# Nanobody variants against a Hyphomicrobiales bacteriocin

The target is a bacteriocin from Hyphomicrobiales, possibly a single domain of it.

Target sequence: MRNLKSQLQLLALTSLATLTGSFYALADPANLTADEINDMMSGNSIHGFFPDGVTEYKQNNHADGFAVVVVKGDKIRNIPWEAVEINGTGQYCEDWSGDGWGKLCFTVTRENPAKPIFTNAKGKANAQNWSEGFVDLNFAD

Starting nanobody, numbered sequentially along the chain: EVQLVESGGGLVQAGGSLRLSCVASGITVPRFFRAWYRQPPGNERDWVATIIAGVTRYADSVKGRFTVSRDNAKNTLYLQMNSLEPEDTATYYCWDWQDNIWGQGTLVTVSS

The two are predicted to dock like this:
């Protein structure tokens, strides 16, 4: 009796936290809504690397819909950004069309508030360092 | 569906040069982020060079010797390899971030 309830509670806990959970361990956080993405990005900053692990960048996302982006060793760019709902899923989008690269959109998960994960349309995920407020866009030598 | 095909590998003497090509088919827009990787015999795949928008980056071991470039009209990524050394012996792969796909590779062998 007690062992059976303990086994059912264990299965329920593994199914709640990792309920089907050896398969769903807390690894499936819900995608952020467009409003949540906008709140995260507006007036705040990202510092990180592209998926090559070596191309460093910083950006400050202004609430007026432009991000000031500096890739280390390259010119400053002013990139339009938005958070939008697409088929009920929030996406963070940057419009690089001024440089001929088109629009790049990502779904966002944020289990760690300081390390949001941006995932492209083909499932390539990349975690970045988020900070409240703007950061210095210069790179130290 | 996007496919990547590398070519231009072969046997070359130390100090020599090769130009690798990676032709993309099935694409409709220029690719924002593309890279070259290499896998030396018996080792892990290592990053070589990146082109992101207008920015290029190189592994320290190839800086000054290798140049990544692209021709969007031909949907082709290039790797110009000069002053080749035996340590450059590897299978070279191109990668496209937008479709998260790899080519099948082209073998480069540098003899002393």
């Amino acid at each position: 009796m007690r062992n059976l309830k303990s086994q059912l509670q264990l299965l329920a806990l593994t199914s709640l936290a990792t309920l089907t959970g050896s398969f769903y361990a807390l690894a499936d956080p819900a995608n952020l809504t467009a409003d949540e993405i906008n709140d995260m990005m507006s007036g705040n900053s990202i510092h990180g690397f592209f998926p090559d692990g070596v191309t460093e960048y910083k950006q400050n996302n202004h609430a007026d819909g432009f991000a000031v982006v500096v890739v280390k060793g390259d010119k400053i760019r002013n990139i339009p950004w938005e958070a939008v709902e697409i088929n009920g899923t929030g996406q963070y989008c940057e419009d690089w069309s001024g440089d001929g690269w088109g629009k790049l959109c990502f779904t966002v998960t944020r289990e760690n508030p300081a390390k949001p994960i941006f995932t492209n349309a083909k499932g390539k995920a990349n975690a970045q360092n988020w900070s409240e407020g703007f950061v210095d866009l210069n790179f130290a030598d | 569906e996007v496919q990547l095909v590398e070519s231009g590998g072969g046997l070359v003497q130390a100090g020599g040069s090769l130009r690798l090509s990676c032709v993309a088919s099935g694409i409709t827009v220029p690719r924002f982020f593309r890279a070259w990787y290499r896998q030396p015999p018996g080792n892990e795949r290592d990053w070589v060079a990146t082109i992101i928008a207008g920015v290029t980056r190189y592994a320290d071991s190839v800086k000054g010797r290798f140049t990544v470039s692209r021709d969007n009209a031909k949907n082709t990524l290039y790797l110009q390899m000069n002053s080749l050394e035996p340590e450059d012996t590897a299978t070279y792969y191109c990668w496209d971030w937008q479709d998260n796909i790899w080519g099948q590779g082209t073998l480069v062998t540098v003899s002393s």

Every structure and binding effect described here is a computational prediction, not a measurement.

## 1. Phe33Asn + Val55Phe + Asp99Pro

There is reason to expect that Phe33Asn + Val55Phe + Asp99Pro binds far more weakly than the template, the best design so far. No reliable pose emerges. In the template, Phe33 (CDR1) rests on target Phe50, Pro51 and Asp52, Val55 (CDR2) meets target Val71 and Asp74, and Asp99 (CDR3) forms a salt bridge with target Lys122. Losing a ring, adding bulk or removing a charge could each be responsible.

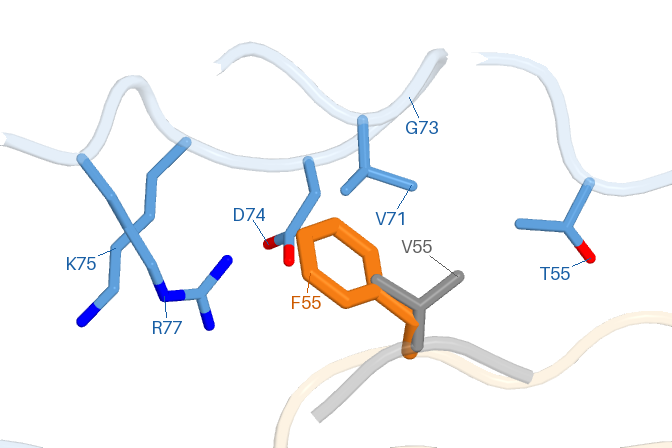
Val55Phe laid onto the template pose near target Val71 and Asp74, with the old side chain gray, the new one orange and target residues blue. Throughout, dashed lines are the polar contacts of just the one model drawn; the text counts only contacts that most of the models share.

## 2. Gly54Tyr

According to the structural model, Gly54Tyr sharply decreases binding, leaving no dependable pose. Gly54 in CDR2 only grazes target Arg77. There may be little room here, or the loop may need a backbone shape that glycine adopts most easily.

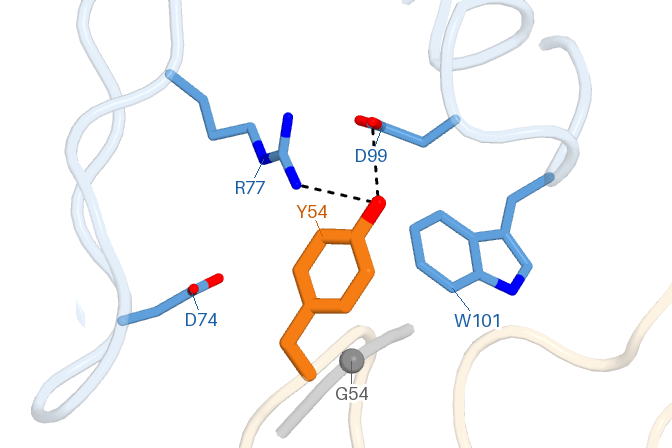
Gly54Tyr beside target Asp74, Arg77 and Trp101.

## 3. Thr50Ser

With Thr50Ser, predicted affinity climbs, and this variant becomes the template. Both side chains at this CDR2 position lie against target Asp52 and hydrogen-bond to it, so the contacts do not explain the gain. Shedding the methyl group may let the hydroxyl settle more comfortably.

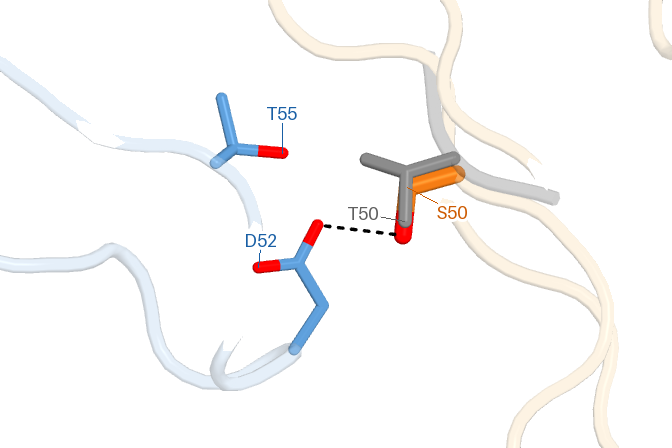
Thr50Ser with target Asp52 and Thr55.

## 4. Phe32Leu + Gly54Val + Asn100Phe

The set Phe32Leu + Gly54Val + Asn100Phe is predicted to underperform the template badly. In CDR1, Leu32 keeps target Phe50, Trp96 and Trp101 but no longer reaches Leu104. Val54 and Phe100 meet the same partners as their predecessors. Despite some new contacts, CDR3 loses its salt bridge to target Lys122, Trp95 leaves target Lys124, and Trp97 leaves target Leu104. No single substitution can be blamed.

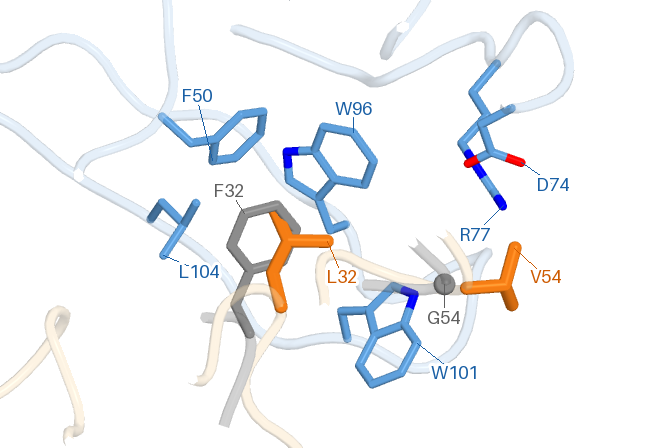
Phe32Leu + Gly54Val with target Phe50, Asp74, Arg77, Trp96, Trp101 and Leu104.

## 5. Phe33Leu + Ser50Asp + Gly54Arg

Phe33Leu + Ser50Asp + Gly54Arg is expected to make binding much weaker, and the model finds no convincing pose. Asp50 replaces the hydroxyl that bonds to target Asp52 with a probably repellent carboxylate. The lost ring at 33 and the lost glycine may also contribute.

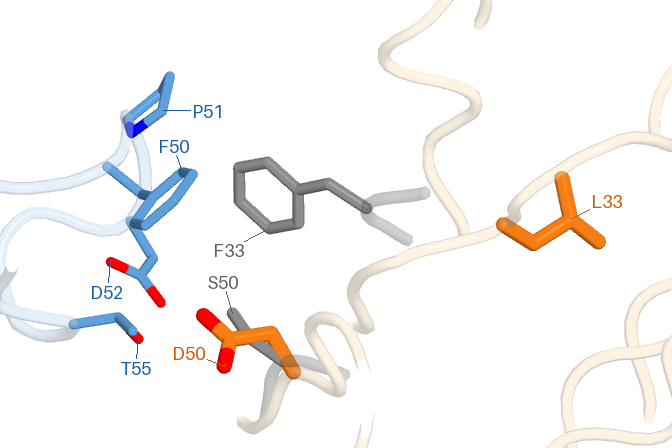
Phe33Leu + Ser50Asp laid onto the template pose by target Phe50, Pro51 and Asp52.

## 6. Phe33Met + Ala53Pro + Asp99Glu

In the model, Phe33Met + Ala53Pro + Asp99Glu greatly decreases binding. Met33 keeps the old partners, Pro53 stays on target Trp101 and adds a backbone hydrogen bond to target Arg77, and Glu99 retains the salt bridge. Elsewhere, contacts shift: Ile52 leaves target Thr55 and Gln98 leaves target Leu104. Proline may distort CDR2, but the contacts hardly account for so large a drop.

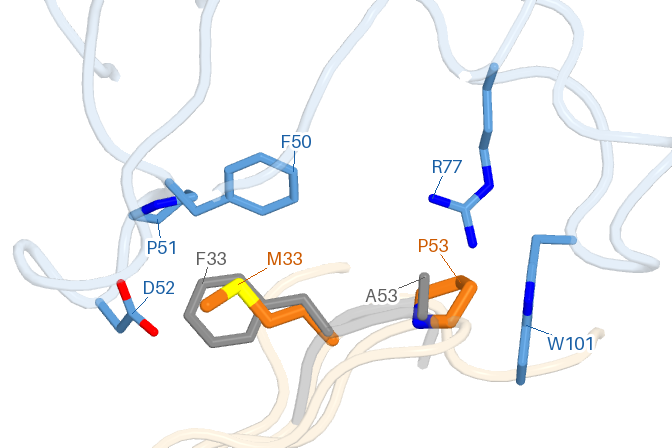
Phe33Met + Ala53Pro with target Phe50, Pro51, Asp52, Arg77 and Trp101.

## 7. Phe32Trp + Ile52Thr + Gly54Arg + Arg57Asn

Where Phe32Trp + Ile52Thr + Gly54Arg + Arg57Asn is introduced, computed affinity falls steeply. Trp32 keeps the same hydrophobic partners, so the visible costs lie in CDR2. Thr52 loses target Thr55, Arg54 brings positive charge close to target Lys75, and Asn57 trades a hydrogen bond to the backbone of target Lys72 for one to Thr55.

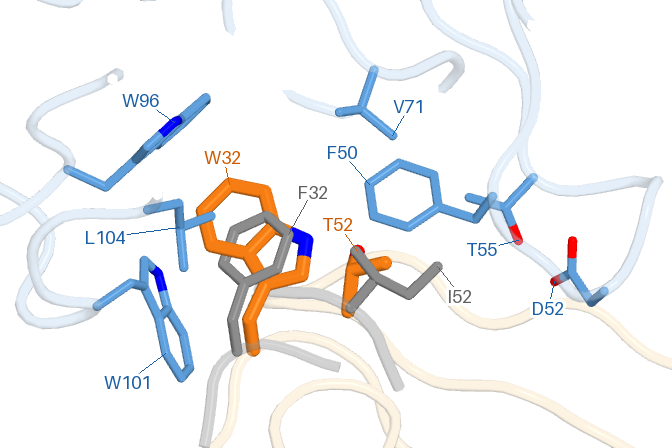
Phe32Trp + Ile52Thr with target Phe50, Thr55, Trp96, Trp101 and Leu104.

## 8. Phe33Tyr + Ser50Asp + Ala53Thr

Against the template, Phe33Tyr + Ser50Asp + Ala53Thr is predicted to fare far worse, without a settled pose. Asp50 again threatens repulsion from target Asp52. The other substitutions add hydroxyls where nonpolar side chains met target Phe50 and Trp101, so the cause remains ambiguous.

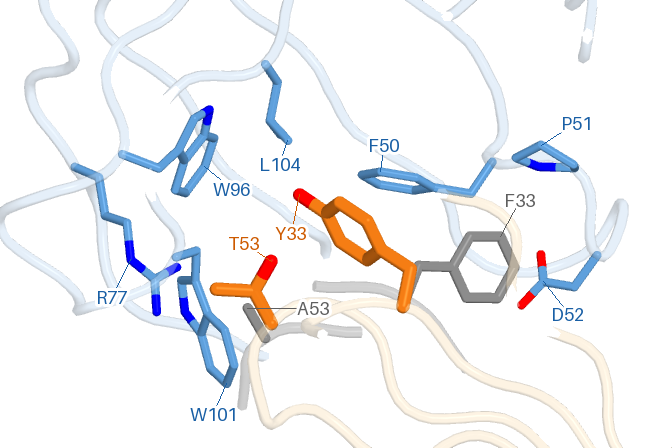
Phe33Tyr + Ala53Thr laid onto the template pose near target Phe50, Pro51, Asp52 and Trp101.

## 9. Phe33Met

There is reason to expect that Phe33Met alone weakens binding. Methionine holds target Pro51 and Asp52 but loses Phe50, suggesting that in this template a flexible chain fills the site less well than a ring. New contacts from Arg57 to target Thr55 and Trp97 to target Pro51 do not compensate.

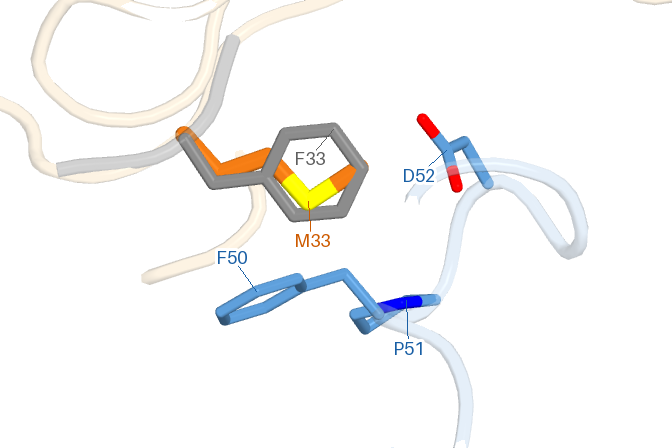
Phe33Met against target Phe50, Pro51 and Asp52.

## 10. Phe32Tyr + Ser50Thr + Arg57Gly + Asn100Asp

The model indicates that Phe32Tyr + Ser50Thr + Arg57Gly + Asn100Asp decreases binding severely, with no trustworthy pose. Tyr32 brings a hydroxyl to a hydrophobic patch, Thr50 undoes the earlier gain, and Gly57 removes the side chain that reached target Val54 and Lys72. Asp100 might suit target Lys124, but any benefit is hidden.

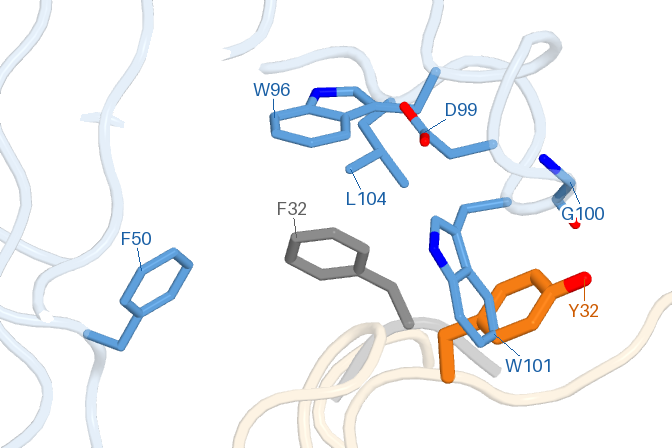
Phe32Tyr laid onto the template pose among target Phe50, Trp96, Trp101 and Leu104.

## 11. Phe32Trp + Ser50Arg + Arg57Leu + Asn100Asp

With Phe32Trp + Ser50Arg + Arg57Leu + Asn100Asp, predicted affinity plunges and the pose becomes uncertain. Arg50 complements the charge of target Asp52 but may be too long for the space serine occupies. Leu57 cannot supply the side-chain hydrogen bond to the target's Lys72 backbone. Neither effect is isolated.

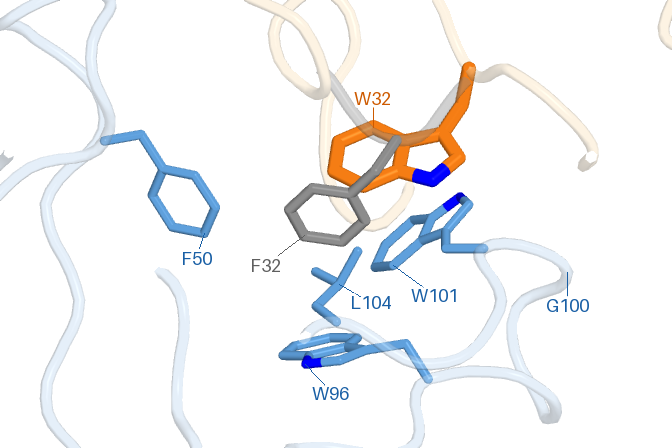
Phe32Trp with target Phe50, Trp96, Trp101 and Leu104.

## 12. Phe32Tyr

Phe32Tyr by itself is predicted to fall far short of the template, yielding no credible pose. Phe32 nestles among target Phe50, Trp96, Trp101 and Leu104. Since leucine and the larger tryptophan have each held a pose here, the likely problem is burying a hydroxyl at the ring's tip. This substitution could suffice to explain variant 10.

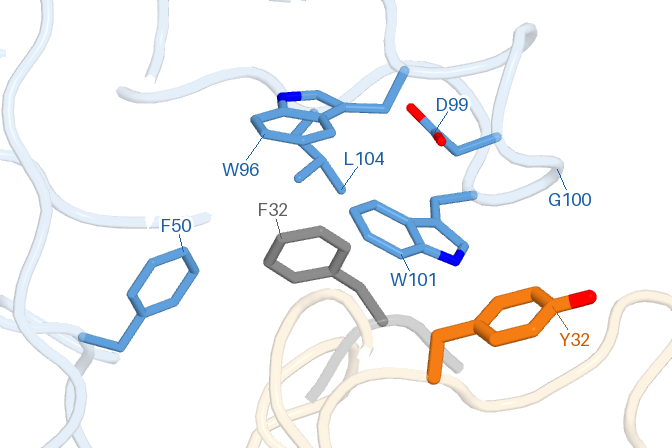
Phe32Tyr beside target Phe50, Trp96, Trp101 and Leu104.

## 13. Gln98Asp

Gln98Asp is expected to make binding weaker. Gln98 in CDR3 lies against target Leu104, whereas the shorter aspartate merely brushes target Asn120 and Lys122. Phe33 also loses target Phe50, although Trp97 gains target Pro51. Side-chain reach seems to matter at 98.

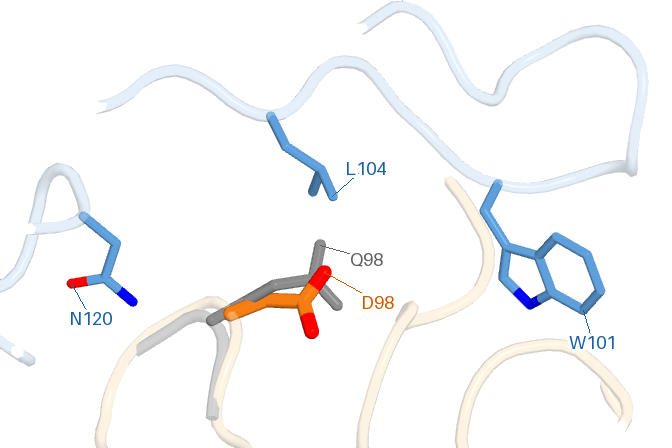
Gln98Asp near target Trp101, Leu104 and Asn120.

## 14. Ala53Leu + Gln98Glu + Asp99Glu

According to the model, Ala53Leu + Gln98Glu + Asp99Glu increases binding, and it becomes the template. Where alanine met only target Trp101, Leu53 also reaches Arg77 and Trp96. Glu98 keeps target Leu104, suggesting that aspartate's problem was length more than charge, and Glu99 preserves the bridge to target Lys122. Phe32 loses target Trp101 and Trp97 its packing on target Asn120. Leucine's extra coverage is a plausible source of the gain, though untested alone.

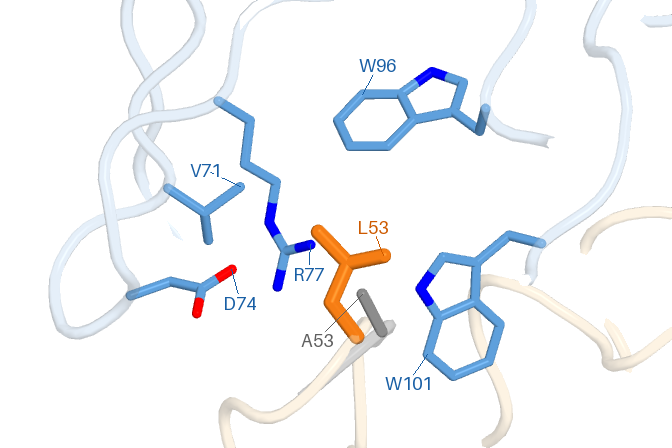
Ala53Leu among target Val71, Arg77, Trp96 and Trp101.

## 15. Phe32Leu + Phe33Met + Ile52Val + Trp97Phe

Where Phe32Leu + Phe33Met + Ile52Val + Trp97Phe is introduced, computed affinity climbs, and the set is carried forward as the template. Leu32 and Phe97 both give up target Leu104. Phe97 gains target Pro51 while keeping Phe106, Lys124 and the backbone hydrogen bond to Asn120. Val52 retains isoleucine's partners, and Arg57 gains target Thr55.

Met33, unfavorable alone, now keeps target Phe50. These smaller hydrophobic side chains may fit better together, but the credit belongs to the whole set.

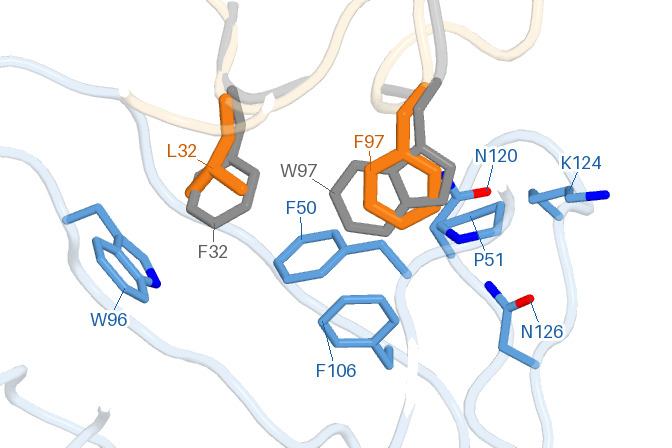
Trp97Phe + Phe32Leu with target Phe50, Pro51, Trp96, Phe106, Asn120 and Lys124.

## 16. Ser50Val

Ser50Val is predicted to underperform the template by a wide margin. Valine still touches target Asp52 but cannot hydrogen-bond to it, and framework Trp47 loses its contact with that aspartate. Similarly shaped threonine made the bond in the starting design, which points to the missing hydroxyl as the main cost.

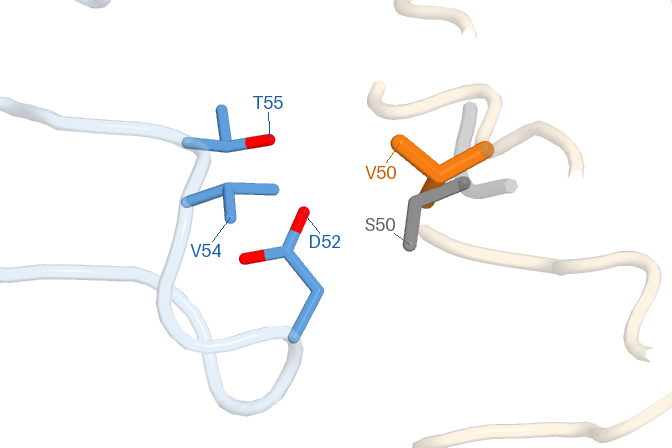
Ser50Val beside target Asp52, Val54 and Thr55.

## 17. Pro30Ile + Val55Thr + Phe97Lys + Asn100His

There is reason to expect that Pro30Ile + Val55Thr + Phe97Lys + Asn100His binds much more weakly. The nanobody adopts a different pose, with Lys97 forming a salt bridge to target Asp64 and Thr55 hydrogen-bonding to target Glu82. Ile30 and His100 find no steady partners, whereas Pro30 rested on target Trp101 and Asn100 engaged target Lys122 and Lys124. A lysine replacing the ring beside target Phe106 and Lys124 may disfavor the original site.

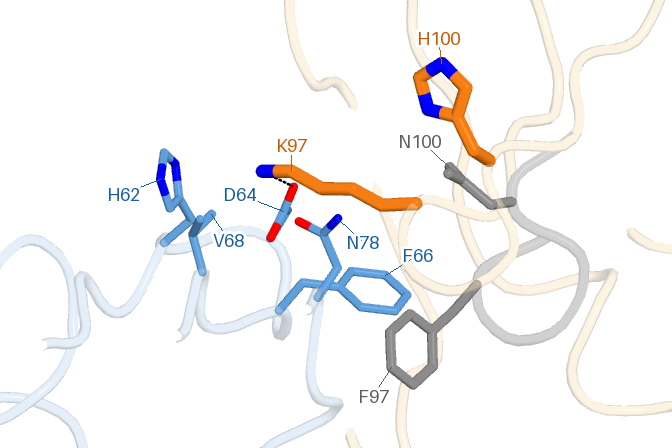
Phe97Lys + Asn100His, with the old binder laid onto the new pose near target Asp64, Phe66 and Asn78.

## 18. Arg31Ala + Ser50Tyr + Val55Gly + Arg57Gln

In the model, Arg31Ala + Ser50Tyr + Val55Gly + Arg57Gln decreases binding drastically, and no firm pose remains. Arg31 only skims target Trp101, so the CDR2 changes are likelier causes. Tyr50 may crowd target Asp52, Gly55 removes a side chain from target Val71, and Gln57 may not reach the target's Lys72 backbone.

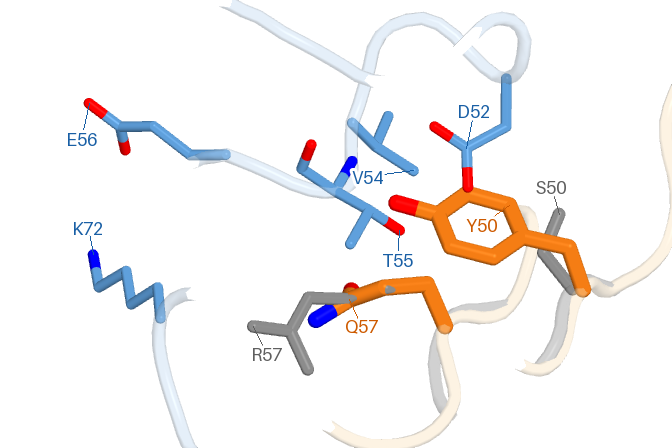
Arg57Gln + Ser50Tyr laid onto the template pose near target Asp52, Val54, Thr55 and Lys72.

## The resulting design

The best design is variant 15, carrying Phe32Leu + Phe33Met + Thr50Ser + Ile52Val + Ala53Leu + Trp97Phe + Gln98Glu + Asp99Glu. It has a confidently modelled interface and is predicted to bind far better than the starting nanobody.

Final sequence: EVQLVESGGGLVQAGGSLRLSCVASGITVPRLMRAWYRQPPGNERDWVASIVLGVTRYADSVKGRFTVSRDNAKNTLYLQMNSLEPEDTATYYCWDFEENIWGQGTLVTVSS

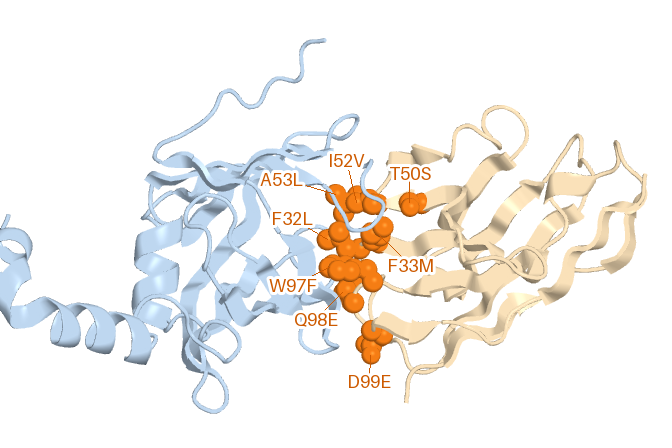
The final complex, with the target pale blue, the binder pale orange and side chains that differ from the start as orange spheres.

## What the predictions favor

The predictions favor nonpolar side chains at binder positions 32, 33, 52, 53 and 97, covering target Phe50, Pro51, Trp96, Trp101 and Phe106. Leucine, methionine, valine, leucine and phenylalanine, respectively, work as a combination, though methionine at 33 is unfavorable as a lone change.

Among polar contacts, they favor a small hydroxyl at 50 for target Asp52, with serine ahead of threonine. The best design also has glutamate at 98, long enough to reach target Leu104, and an acid at 99 for target Lys122. It retains Pro30, Val55, Arg57 and Asn100, which were changed only in combinations, along with the supporting Trp47, Arg70 and Trp95.

The clearest things to avoid are tyrosine at 32 or 54, valine at 50 and aspartate at 98. With less certainty, the predictions also argue against charged or bulky residues at 50, lysine at 97 and any replacement of Gly54.